This site on a PilZ domain-containing protein from Myxococcota poses a mixed chemical problem: its strands carry lysines and arginines close to small nonpolar side chains, so a binder meets both charge and grease. The binder here is a nanobody, numbered sequentially along its chain, as is the target. Nothing was measured: every structure and every effect on binding is a model's prediction.

Target sequence: MTLGAITIAQGGQGEALAFAGEVLHVVIERAYAPGAPLSITLAREAGALSLSGKTIGSKRREDGRFDVRVRLVSLRREDRATLEALAAVRG

Starting nanobody: QVQLVESGGGLVQAGGSLRLSCAASGSISDDYEMGWYRQAPGKERELVAAIDDDGLTDYADSVKGRFTISRDNAKNTVYLQMNSLKPEDTAVYYCNFLEFASVGEDLEILEYWGKGTPVTVSS

Predicted starting complex, target first:
């Protein structure tokens, strides 16, 4: 269903839902201003991923949480491959 | 389904300008991001500039102040104005379209890429 649970160093937690084109789509309890830097920890059984990025934008969901899109920056090849593999299994 | 057609690349001397175009066609949602990535030989693909459906822009640090992305909503086309070009801007430039879609309770990012348009900046 999801790529995994996430924690945002700048505040909030939730789930990563999709990854493509260097963009991670997450659902969290709060919105972030466009361009805001985010540090994201994605939990996995094989070990957490530490990801950095910038918010593209936030949109409120009907359940009160926010769809937040994050463009990942300085993404290492191995972390990209891990995210692509997670996204391929789910989609 | 979205198809992307790039144009505007070519050979230009350092200090010159080029304008890239990317026209999107097909079924286009109102929740998306379009932009340009580039890839030089032996290097990883990198973001150049992006613009979302609300008009918010994002630029790589290496092109800020020199490149401008803009959008013509009536034509579903984005443009990249590249000024003060440098030899290190030499790369294949790819148009990118990300569609943010809800499928039931699942969220998906649908990813589309153009074929790429070469840009060569000679010294």
């Amino acid at each position: 269903m999801t790529l995994g649970a996430i924690t945002i160093a700048q505040g909030g937690q939730g789930e990563a839902l999709a990854f493509a084109g260097e963009v991670l789509h997450v659902v969290i309890e709060r919105a972030y201003a466009p361009g805001a830097p985010l540090s994201i920890t994605l939990a996995r059984e094989a070990g957490a991923l530490s990801l950095s990025g910038k918010t593209i934008g936030s949109k409120r969901r009907e359940d009160g949480r926010f769809d937040v899109r994050v463009r990942l920056v300085s993404l290492r090849r191995e972390d990209r491959a891990t995210l692509e593999a997670l996204a391929a299994v789910r989609g | 389904q979205v198809q992307l057609v790039e144009s505007g690349g070519g050979l230009v001397q350092a200090g010159g300008s080029l304008r890239l175009s990317c026209a999107a066609s097909g079924s286009i949602s109102d929740d998306y991001e379009m932009g340009w990535y580039r890839q030089a030989p032996g290097k990883e693909r990198e973001l150049v500039a992006a613009i979302d459906d609300d008009g918010l822009t994002d630029y790589a640090d290496s092109v800020k102040g020199r490149f401008t992305i803009s959008r013509d909503n009536a034509k579903n086309t984005v443009y990249l104005q590249m000024n003060s070009l440098k030899p290190e801007d030499t790369a294949v430039y790819y148009c990118n379209f990300l569609e943010f879609a809800s499928v039931g309770e699942d969220l998906e990012i649908l990813e589309y890429w153009g074929k790429g348009t070469p840009v060569t900046v000679s010294s």

All substitutions are in the binder. Each variant is compared with the working design, the best so far.

## Variant 1

Problem: Are L56G and D58E in CDR2 a help, a hindrance or neither for binding?

Solution: A predicted hindrance. Binder L56 rests on target P34, and D58 forms salt bridges with target K54 and R71. Glycine removes a side chain and glutamate lengthens one. The variant has no reliable pose, and either could be responsible.

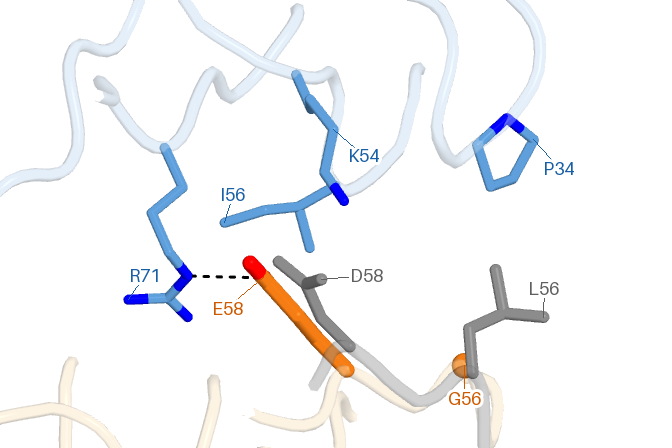
L56G and D58E near target P34, K54 and R71, with old side chains gray, new ones orange and target residues blue. These views use one predicted model apiece and draw its polar contacts as dashes; the text counts only contacts that most of the models share.

## Variant 2

Problem: Would ordering E105G with L107R, in CDR3, give a better binder?

Solution: Yes, a better one is predicted, and it becomes the working design. Position 105 makes no steady contact before or after. Arginine keeps leucine's packing on target L17 and H25 and adds a salt bridge to target D67, despite approaching target R61. That may help, but so might the glycine.

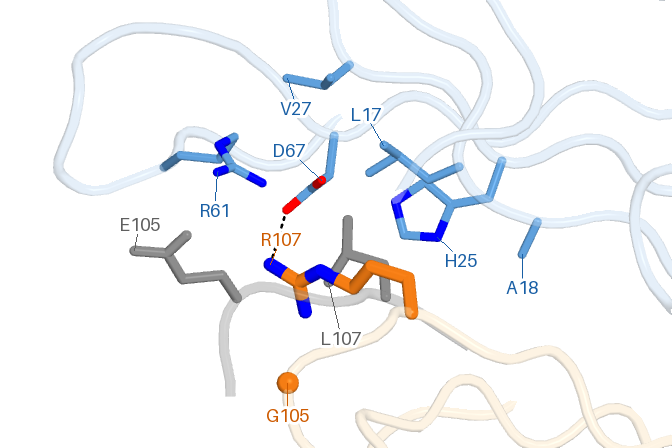
L107R and E105G, with target L17, H25, R61 and D67.

## Variant 3

Problem: Would E33Y in CDR1 with D53E in CDR2 tighten or loosen the grip?

Solution: Loosen it greatly, the model predicts. Binder E33 lies against target I56 and pairs with target R71, while D53 pairs with target K59. Tyrosine gives up a charge and glutamate moves one, plausibly upsetting both pairs, though no dependable pose emerges.

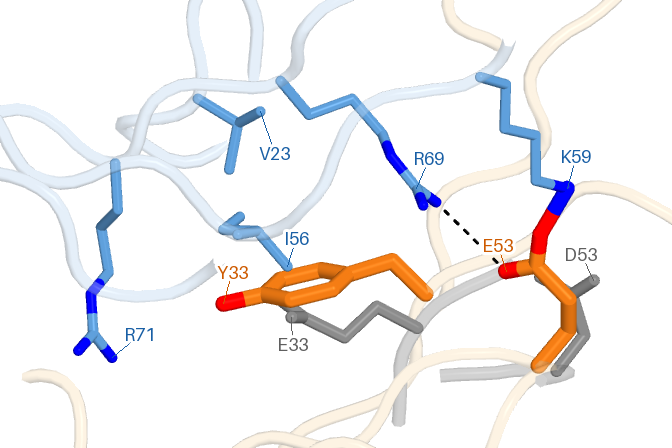
E33Y and D53E, with target I56, K59 and R71.

## Variant 4

Problem: Are D31L in CDR1 and L56F in CDR2 a gain, a loss or a wash?

Solution: A large predicted loss. Leucine cannot make D31's salt bridges to target K59 and R69, and phenylalanine may crowd target P34. The model cannot place this variant with confidence, and the blame cannot be divided.

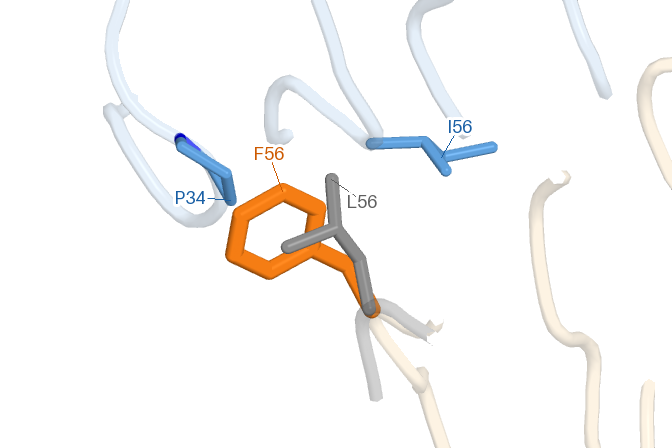
L56F beside target P34 and I56.

## Variant 5

Problem: What is the verdict on L98M in CDR3?

Solution: A predicted hindrance. Both side chains touch target V23, and binder F100 now reaches it too. The contacts do not explain the decline; perhaps branched leucine fits better than flexible methionine.

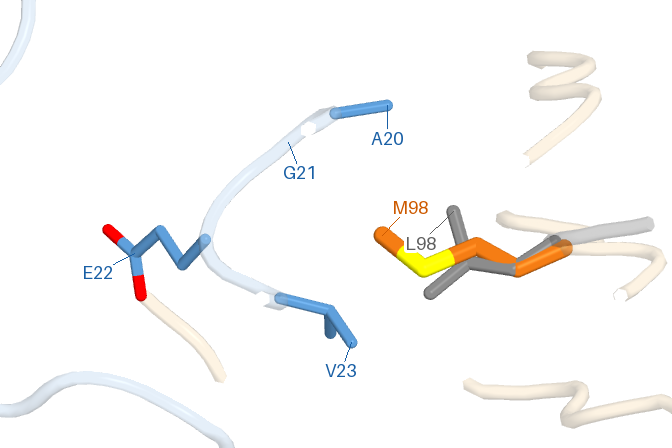
L98M beside target G21 and V23.

## Variant 6

Problem: Would D31E in CDR1 make a better binder?

Solution: No, an equivalent one is predicted, so D31 stays. The longer acid merely leans on target K59, losing the salt bridges to K59 and R69, and binder R107 now sits near target R69. Those bridges appear dispensable, at least with an acid still present.

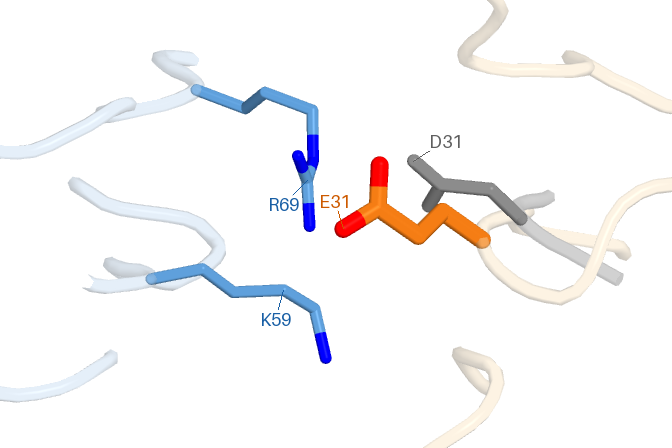
D31E with target K59 and R69.

## Variant 7

Problem: Would D31N in CDR1 with F100Y in CDR3 tighten or loosen the hold?

Solution: Loosen it, by prediction. Neutral asparagine trades the salt bridges for a hydrogen bond and packing with target K59. Tyrosine lies on target R69 as phenylalanine does, while binder E33 loses touch with target I56. The lost charge or the added hydroxyl could be the cost.

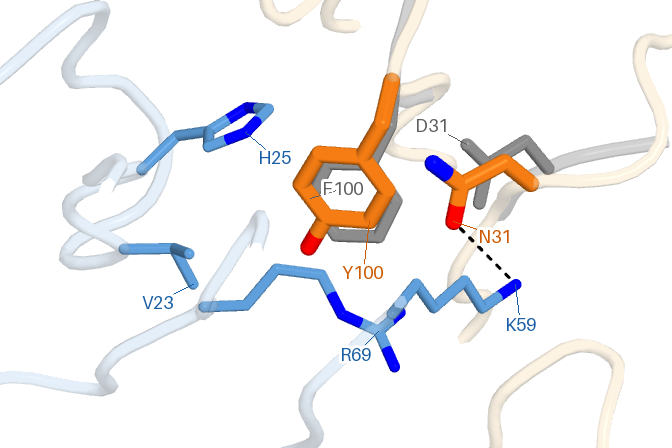
D31N and F100Y, with target V23, K59 and R69.

## Variant 8

Problem: Gain, loss or wash for F100S with D106G, both in CDR3?

Solution: A heavy predicted loss, with no convincing pose. Serine removes the ring lying on target R69. Glycine removes the acid that pairs with target R90 and hydrogen-bonds to the backbone of target M1. Either could matter.

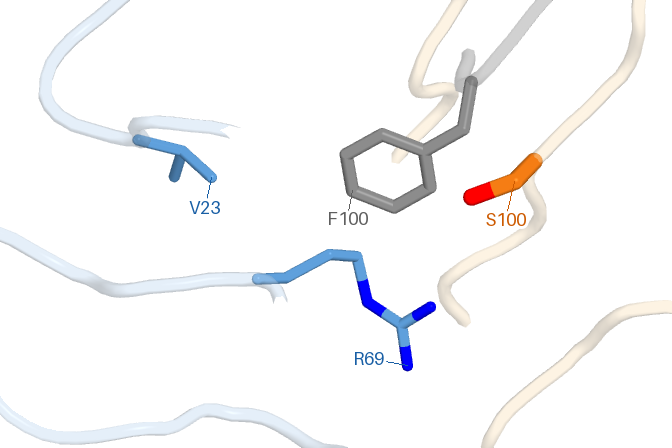
F100S near target V23 and R69.

## Variant 9

Problem: Do F100K and E111Y in CDR3 help, hinder or do neither?

Solution: They hinder severely in the model, which finds no trustworthy pose. Lysine would bring a positive charge toward target R69, and tyrosine may break E111's hydrogen bond to the backbone of target G21. Neither is tested alone.

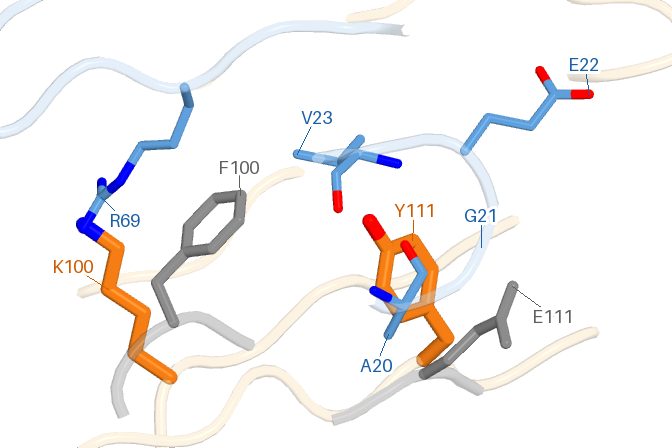
E111Y and F100K laid onto the earlier pose, with target G21 and R69.

## Variant 10

Problem: Would ordering L98W in CDR3 give a better binder?

Solution: No, a far worse one is predicted. Leucine sits against target V23, whereas the tryptophan variant has no settled pose. The double ring is probably too bulky here.

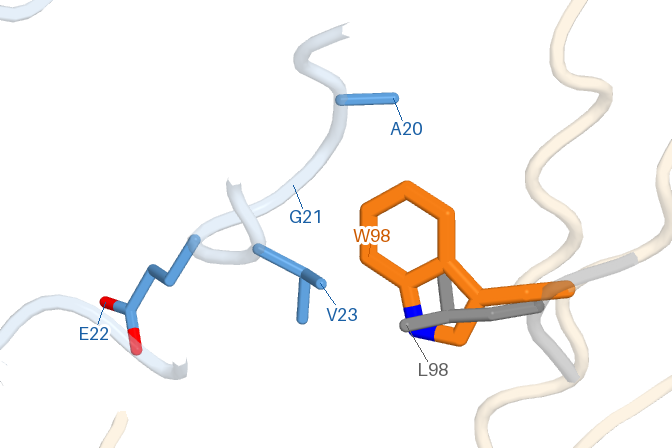
L98W laid onto the earlier pose, near target G21 and V23.

## Variant 11

Problem: Would R107K with E108W in CDR3 tighten or loosen the grip?

Solution: Tighten it, the model predicts, and both enter the working design. Lysine keeps the packing on target L17 and H25, drops the bridge to target D67 and gains a backbone hydrogen bond with target R90. Tryptophan swaps a salt bridge to R90 for packing on target R90 and G91, while binder E33 leaves target I56. Broad contact may outweigh exposed ion pairs, but the credit belongs to the pair.

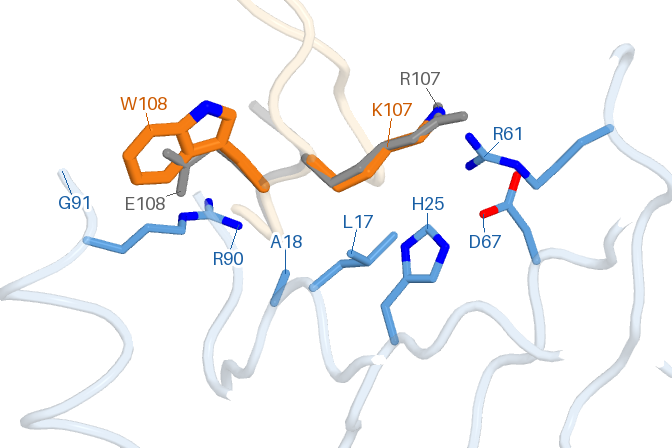
R107K and E108W, with target L17, H25, D67, R90 and G91.

## Variant 12

Problem: Is L56V in CDR2 a gain, a loss or a wash?

Solution: A predicted gain, and it is carried forward. Valine meets target P34 just as leucine does, so the contacts offer no explanation. A compact nonpolar group may sit more comfortably against the proline ring.

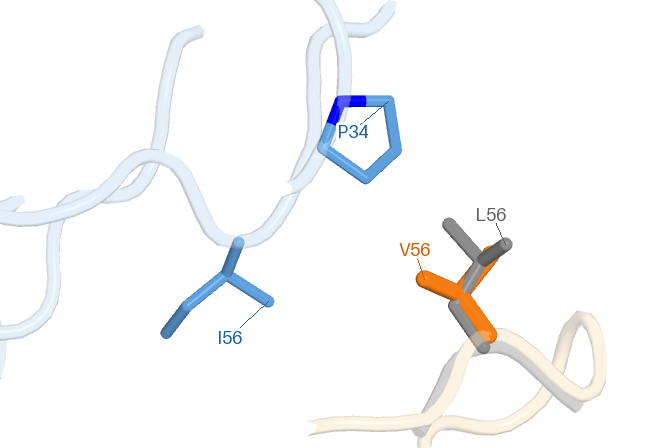
L56V beside target P34 and I56.

## Variant 13

Problem: What is the verdict on K107R in CDR3?

Solution: A predicted hindrance. Arginine keeps lysine's contacts and restores the salt bridge to target D67, but binder D106 loses its hydrogen bond to target M1. The larger head group may shift the loop. With W108 alongside, lysine is favored despite the missing bridge.

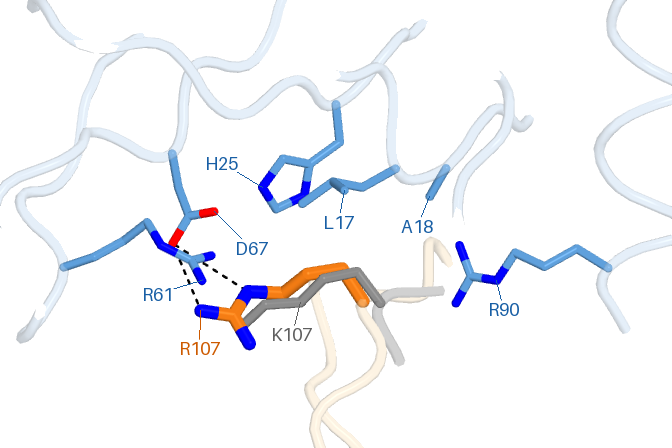
K107R with target L17, H25, D67 and R90.

## Variant 14

Problem: Would I109V in CDR3 make a better binder?

Solution: No, a much worse one is predicted. Isoleucine covers target A18, F19, A20 and V23. With one carbon fewer, the variant has no reliable pose, suggesting that this patch needs filling closely.

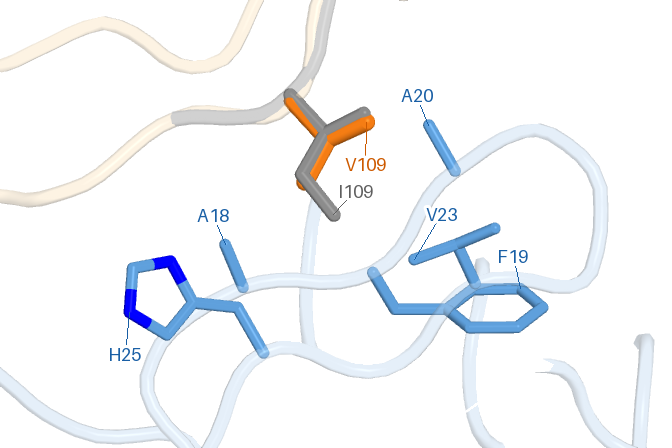
I109V against target A18, F19, A20 and V23.

## Variant 15

Problem: Would D58W in CDR2 tighten or loosen the hold?

Solution: Loosen it sharply, by prediction. Tryptophan lies on target R71 but forfeits the salt bridges to target K54 and R71. Binder D53, V56 and D106 also lose contacts, while binder Y37 and L98 reach target G21 and K107 pairs with target D67. Added bulk and lost charge seem to shift the whole interface.

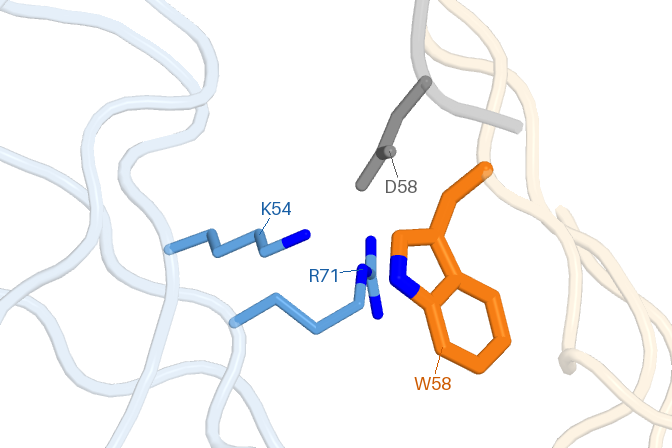
D58W with target K54 and R71.

## Variant 16

Problem: Gain, loss or wash for V56T in CDR2?

Solution: A predicted loss. Threonine has valine's shape and still touches target P34, but a hydroxyl replaces a methyl. The proline ring offers it no hydrogen-bond partner, which likely explains the cost.

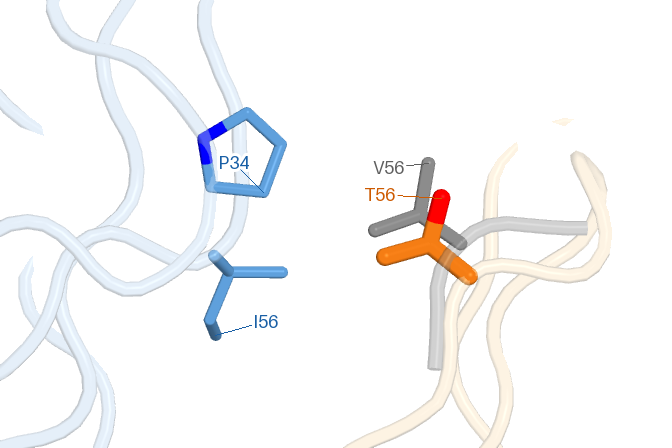
V56T beside target P34 and I56.

## What the target wants

The best design is variant 12, carrying L56V, E105G, L107K and E108W. It is predicted to be far better than the start, with moderate confidence in its interface.

Final nanobody: QVQLVESGGGLVQAGGSLRLSCAASGSISDDYEMGWYRQAPGKERELVAAIDDDGVTDYADSVKGRFTISRDNAKNTVYLQMNSLKPEDTAVYYCNFLEFASVGGDKWILEYWGKGTPVTVSS

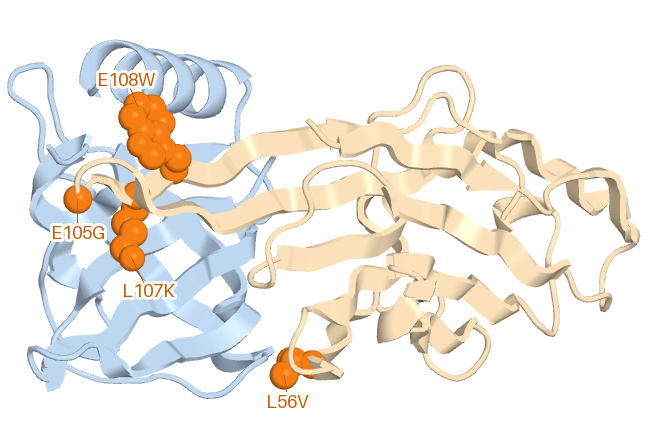
The final complex, with the target pale blue, the binder pale orange and side chains that differ from the start as orange spheres.

The predictions favor closely fitted nonpolar side chains: binder I109 on the target's A18 to V23 patch, L98 on target V23, and V56 on target P34. They favor lysine at binder 107, across target L17 and H25, together with tryptophan at 108 against target R90 and G91.

They also favor acids facing the target's basic strands, most clearly binder D58 at target K54 and R71. Position 31 accepts either acid. Binder E33, D53, F100, D106 and E111 look worth keeping, though each is changed only in pairs.

The predictions discourage tryptophan at binder 58 or 98, methionine at 98, a shorter side chain at 109 and a hydroxyl at 56. An extra salt bridge is no guarantee of a better design.